# Mutating a minibinder against a Type I restriction enzyme R protein N-terminal domain-containing protein

The target was a Type I restriction enzyme R protein N-terminal domain-containing protein from Bacteria candidate phyla, possibly a single domain of it.

Target sequence: MKQQKEPLDFPRQLIKGRIAEVVFEQMFREAGDFAILRFGYEYTLPELAQYQKSYRDNAKADKVMETVRHAPDFVLASKEKGIVFLVEVKYRSEVRAVEMLKLAKSAVNRWDPSWIFVASPETFYLSSCHEIINASGVIKELSVGWVAEDIQKRYLGLLHEFERCAKR

Starting binder sequence: MKEKKKKLKEILEKNEKELEKLFKELIKIMFELDELEDDDDDDDSDDELEGLLKKIAEVDKKIDIVSTKNVKVYAKLNR

All structures and effects on binding described here were predicted by computer, and none was measured in a laboratory.

## Trial 1: Glutamate in place of Asp43

The binder's Asp43, in its second helix, had no lasting contact with the target. With glutamate there, predicted affinity was about the same, and the starting design remained the parent, the best design so far and the basis for the next trial. The longer side chain kept the same charge and likewise found no steady partner.

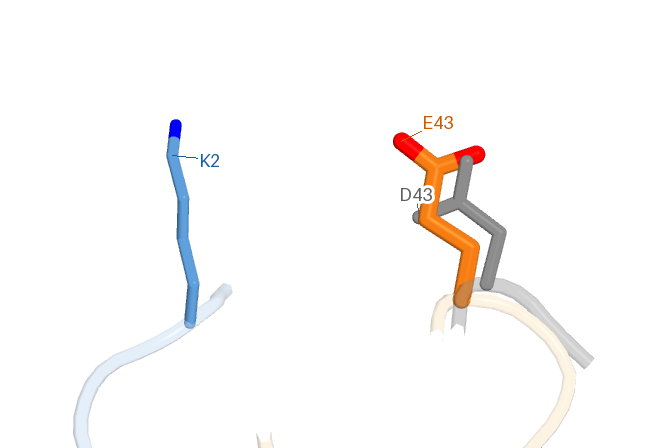
Glutamate in place of Asp43 near target Lys2, with the old side chain gray, the new one orange and the target residue blue. In every panel, a dashed line is a polar contact in that particular model; some don't hold up in repeat predictions, and the text doesn't count them.

## Trial 2: Threonine in place of Asp64

Asp64, in the binder's second helix, formed a salt bridge with target Arg38. Threonine left computed binding essentially level and was not kept. It hydrogen-bonded to target Arg18, so one polar interaction may have compensated for the other.

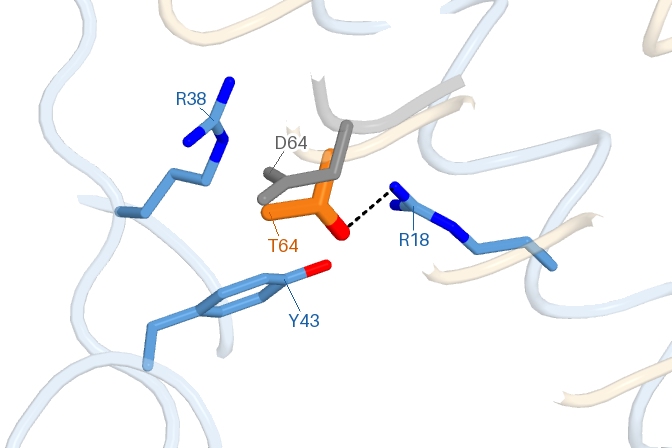
Threonine in place of Asp64, with target Arg18, Arg38 and Tyr43.

## Trial 3: Tyrosine in place of Phe31, phenylalanine in place of Leu36

In the binder's first helix, Phe31 rested on target Cys165, and Leu36 grazed target Leu8. The double mutant ranked alongside the parent and was set aside.

Tyr31 hydrogen-bonded to the backbone of target Cys165 and lay against that residue and Arg168, while Phe36 settled onto target Leu8. These added contacts did not explain the lack of change.

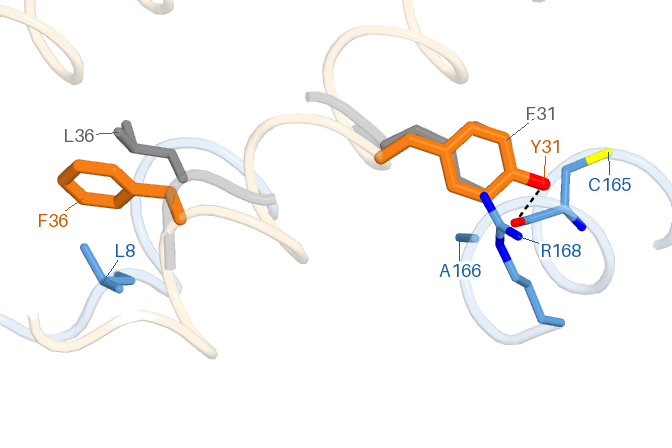
Tyrosine in place of Phe31 and phenylalanine in place of Leu36, with target Leu8, Cys165, Ala166 and Arg168.

## Trial 4: Tyrosine in place of Asp41, glutamine in place of Tyr74

The binder's Asp41 sat in a loop with no steady partner, while its Tyr74, in the second helix, leaned on target Arg29. Mutating both made little difference to predicted affinity, and the parent stayed.

Tyr41 only brushed target Pro7, and Gln74 maintained the Arg29 contact. Elsewhere, binder Leu26 and Ile63 reached target Arg18, and binder Ser67 hydrogen-bonded to target Glu25. However, binder Asn70 lost its hydrogen bond to target Gln26, and binder Val71 left Arg29. The gains and losses may have cancelled.

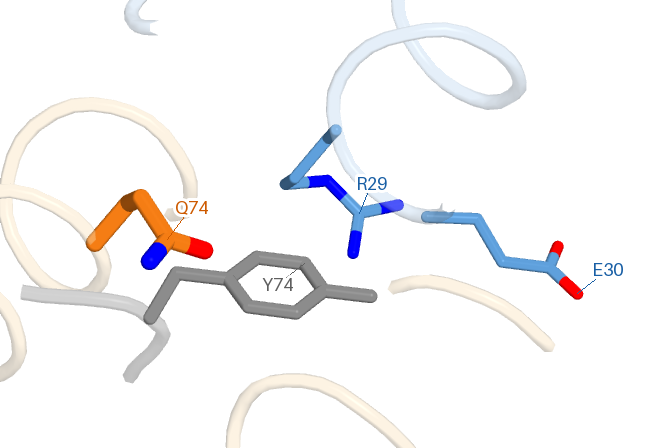
Glutamine in place of Tyr74, with target Arg29 and Glu30.

## Trial 5: Histidine in place of Glu16

Glu16, in the binder's first helix, held its negative charge close to that of target Glu30. With histidine there, computed binding went up, and this design became the parent.

His16 lay against target Arg154 and Tyr155 and hydrogen-bonded to the tyrosine. The mutation probably helped both by relieving repulsion and by supplying a polar ring suited to those neighbors.

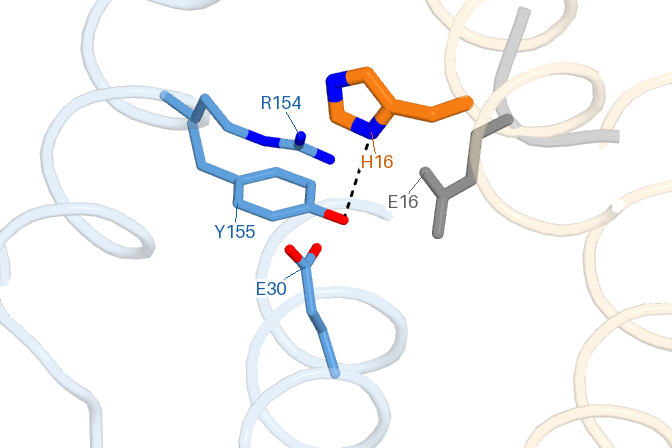
Histidine in place of Glu16, with target Glu30, Arg154 and Tyr155.

## Trial 6: Glutamate in place of Leu19

The binder's Leu19, a turn further along, rested against target Gln26. Glutamate was computed to be unfavorable and was dropped.

No reliable arrangement of the complex emerged, so the new contacts were unknown. Plausibly, a carboxylate was costly to shield from water where a hydrophobic side chain had fitted.

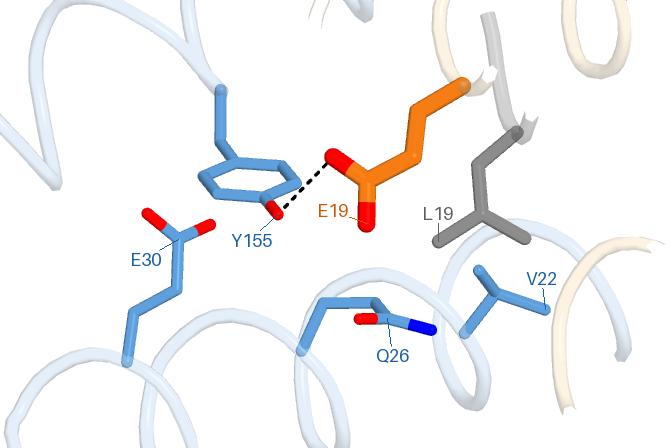
Glutamate in place of Leu19, with target Val22, Gln26, Glu30 and Tyr155.

## Trial 7: Tyrosine in place of Phe23

Phe23, in the binder's first helix, sat among target Ile19, Val22, Val23 and Leu158. With tyrosine, predicted affinity was far lower, so phenylalanine stayed.

The mutant could not be placed on the target with confidence. Tyrosine differs only by a hydroxyl, and this hydrophobic patch may have offered that group neither room nor a hydrogen-bond partner.

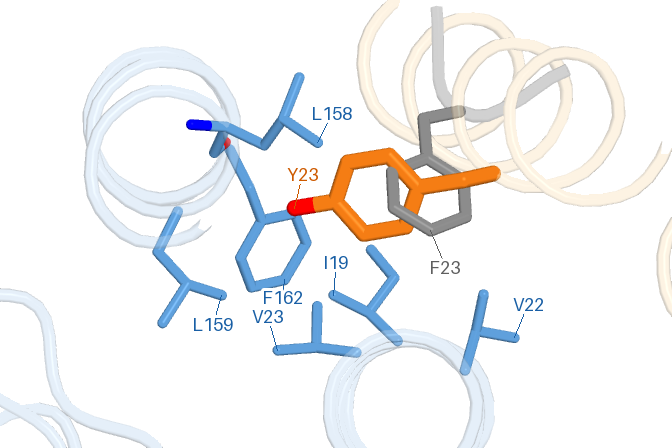
Tyrosine in place of Phe23, with target Ile19, Val22, Val23, Leu158, Leu159 and Phe162.

## Trial 8: Aspartate in place of Ser67

From the binder's second helix, Ser67 hydrogen-bonded to target Gln26. The aspartate variant ranked about even with the parent and was not carried forward.

Asp67 preserved that bond and added salt bridges to target Arg29 and Arg38, while binder Ile29 and Ile56 picked up target Ile15 and Leu14, respectively. The new charge also lay near target Glu25, and that repulsion may have offset the gains.

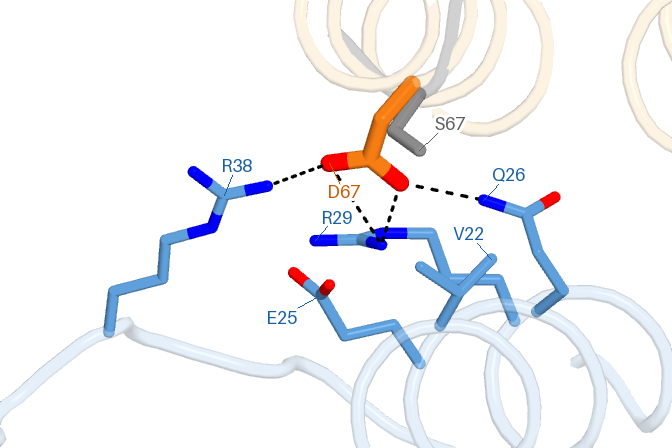
Aspartate in place of Ser67, with target Val22, Glu25, Gln26, Arg29 and Arg38.

## Trial 9: Isoleucine in place of Leu26, arginine in place of Glu37

In the binder's first helix, Leu26 touched target Ile15 and Ile19, and Glu37 formed a salt bridge with target Arg12. The modelled interface deteriorated with these mutations, and both were discarded.

Ile26 retained only Ile15. Arg37 lay against target Lys5 and Leu8 without the salt bridge, and binder Ser67 gained a backbone hydrogen bond with target Gln26. Thinner packing, the charge reversal or both could have been responsible.

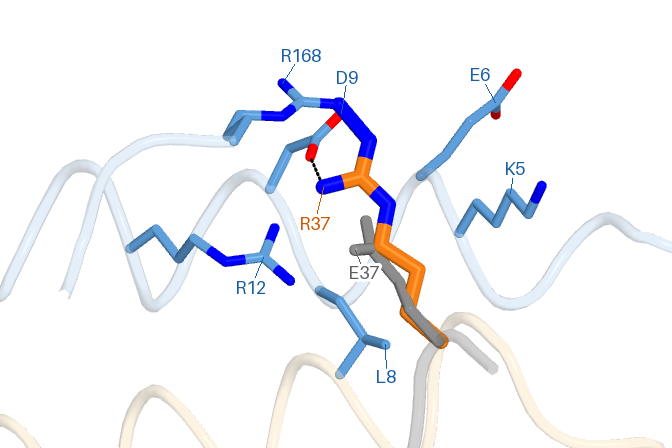
Arginine in place of Glu37, with target residues including Lys5, Leu8 and Arg12.

## Trial 10: Histidine in place of Phe23

This trial put histidine where the binder's Phe23 met target Ile19, Val22, Val23 and Leu158. Computed binding went down sharply, and the parent was retained.

The prediction gave no trustworthy geometry. Since a smaller ring had now failed as well as a larger one, polarity in a hydrophobic site seemed a better shared explanation than bulk.

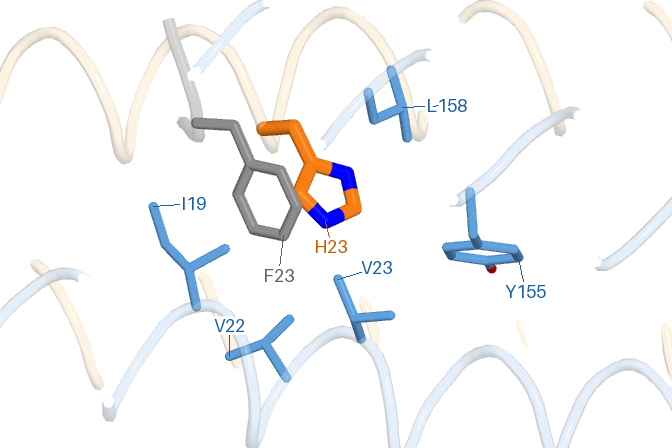
Histidine in place of Phe23, with target Ile19, Val22, Val23, Tyr155 and Leu158.

## Trial 11: Glutamate in place of Ser67, histidine in place of Tyr74

In the parent's second helix, Ser67 hydrogen-bonded to target Gln26, and Tyr74 lay across target Arg29 and Glu30. The double mutant ranked better and became the parent.

Glu67 formed a salt bridge with target Arg18 and touched target Val22 and Gln26, though it sat near the target's acidic Glu25. His74 kept the tyrosine's partners. The new salt bridge was a plausible contributor, but this trial could not separate the mutations.

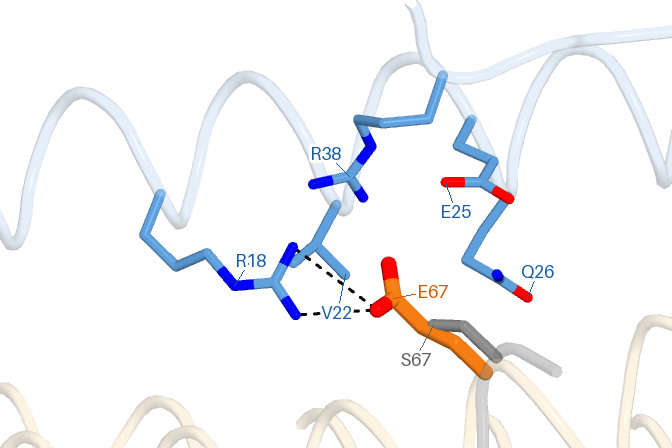
Glutamate in place of Ser67, with target Arg18, Val22, Glu25, Gln26 and Arg38.

## Trial 12: Aspartate in place of Glu67

This mutation removed a methylene from the binder's Glu67, which reached target Arg18, Val22 and Gln26. Predicted affinity was lower, and glutamate stayed.

Asp67 again hydrogen-bonded to target Gln26 and paired with Arg29 and Arg38, still near Glu25, but lost Arg18 and Val22. Since aspartate had earlier only matched serine, glutamate's reach apparently mattered more than negative charge alone.

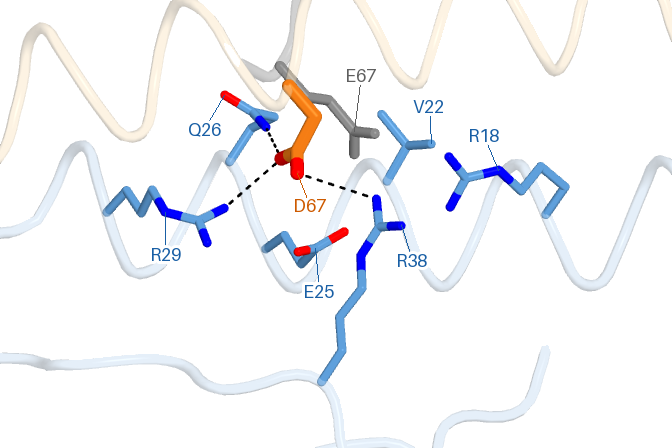
Aspartate in place of Glu67, with target Arg18, Val22, Glu25, Gln26, Arg29 and Arg38.

## Trial 13: Arginine in place of both Asp46 and Asn70

In the binder's second helix, Asp46 had no persistent target contact, and Asn70 hydrogen-bonded to target Gln26. The pair of arginines was computed to be unfavorable and was not adopted.

Arg46 found no partner either. Arg70 hydrogen-bonded to target Gln26 and Tyr155 and formed a salt bridge with target Glu30. These attractive contacts did not account for the decline, and neither mutation could be singled out.

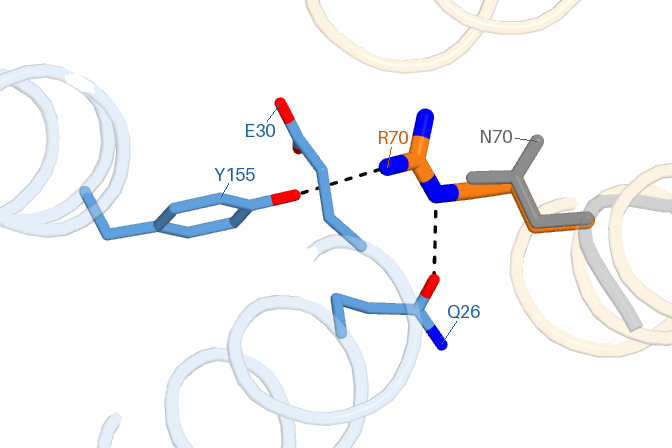
Arginine in place of Asn70, with target Gln26, Glu30 and Tyr155.

## Trial 14: Phenylalanine in place of Leu26

Leu26, in the binder's first helix, rested on target Ile15 and Ile19. With phenylalanine the modelled interface improved, giving a new parent.

Phe26 held both isoleucines and extended to target Arg18. Binder Ile29, Leu33 and Ile56 gained contact with target Ile15, Arg12 and Pro11, respectively, while binder Glu67 lost target Val22. The larger nonpolar ring probably covered this part of the target helix more fully.

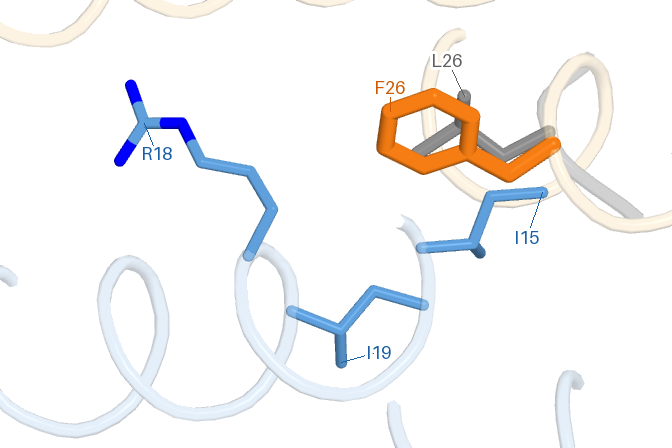
Phenylalanine in place of Leu26, with target Ile15, Arg18 and Ile19.

## Trial 15: Glutamine in place of Lys24, glycine in place of Ile27

In the binder's first helix, Lys24 lacked a steady partner, while Ile27 sat against target Phe162 and Cys165. Computed binding went up, and both mutations passed into the parent.

Gln24 hydrogen-bonded to target Glu161 and touched Cys165, whereas Gly27 only skimmed the surface. Binder His16 gained a hydrogen bond to the backbone of target Arg154, and binder Leu19 reached target Leu158. On the other hand, binder Glu20 neared the like-charged Glu161, and binder Phe31, Leu33 and Asp64 lost target Cys165, Arg12 and Arg38, respectively.

Glycine usually destabilizes helices, but removing bulk may have let this one settle differently. Neither mutation was tested alone.

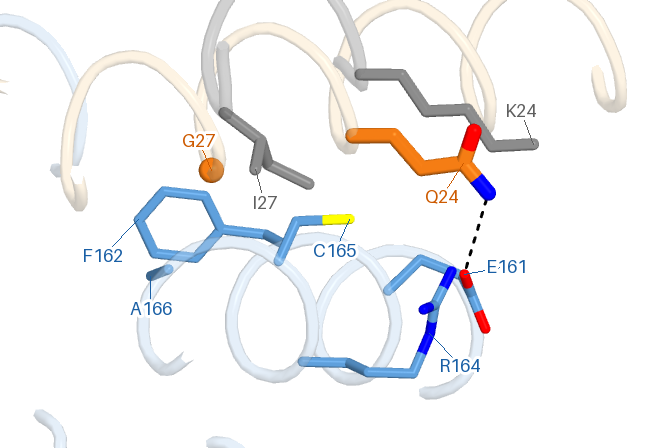
Glutamine in place of Lys24 and glycine in place of Ile27, with target Glu161, Phe162, Arg164, Cys165 and Ala166.

## Trial 16: Threonine in place of Glu20, tyrosine in place of Phe31

The binder's Glu20 touched target Leu158 and Glu161, and its Phe31, further along the first helix, met target Ala166, Lys167 and Arg168. Predicted affinity hardly moved, so the parent stood.

Both new residues kept those partners. The repulsion with Glu161 disappeared, and binder Asp38 gained a salt bridge with target Arg168, leaving the flat result unexplained.

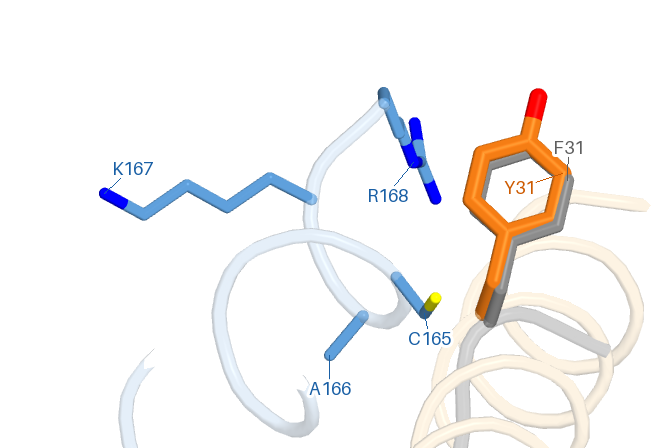
Tyrosine in place of Phe31, with target Cys165, Ala166, Lys167 and Arg168.

## Trial 17: Tryptophan in place of Val71

Val71, in the binder's second helix, leaned on target Arg29. The tryptophan variant ranked much like the parent and was not kept. Its large ring made only glancing contact with Arg29, suggesting that the extra surface went unused.

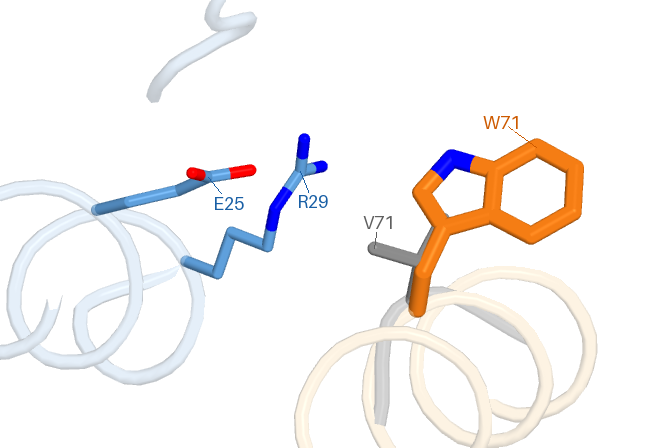
Tryptophan in place of Val71, with target Glu25 and Arg29.

## The final design

The best design came from trial 15 and carried His16, Gln24, Phe26, Gly27, Glu67 and His74. It ranked far better than the start, and its interface was predicted with confidence.

Final binder sequence: MKEKKKKLKEILEKNHKELEKLFQEFGKIMFELDELEDDDDDDDSDDELEGLLKKIAEVDKKIDIVETKNVKVHAKLNR

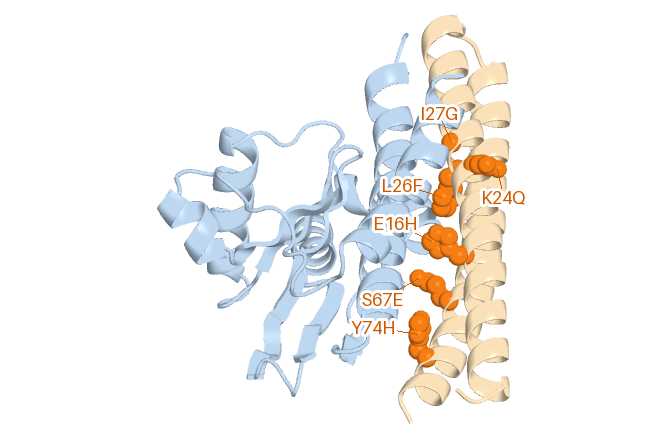
The final complex, with the target pale blue, the binder pale orange and side chains that differ from the start as orange spheres.

## What this target wants from a binder

The predictions favored a hydrophobic center on the binder's first helix: Phe23 against target Ile19, Val22, Val23 and Leu158, Phe26 over target Ile15 and Ile19, and Leu19 alongside. Binder Met30, Leu49, Leu53, Ile56 and Ile63 extended this surface but were never varied.

Around that center, they favored histidine at binder position 16, beside target Arg154 and Tyr155, and glutamate at 67, long enough to reach target Arg18. Binder Asp60 and Asp64 also paired with Arg18, as did binder Asp34 and Glu37 with target Arg12. In the binder, Gln24 and Gly27 were supported only as a pair, and His74 only together with Glu67.

The predictions argued most strongly against polar rings at binder position 23, and also against glutamate at 19, shortening Glu67, and the combinations of Ile26 with Arg37 and Arg46 with Arg70. Larger aromatic side chains at binder positions 31, 36 and 71 brought no computed benefit in the designs tried.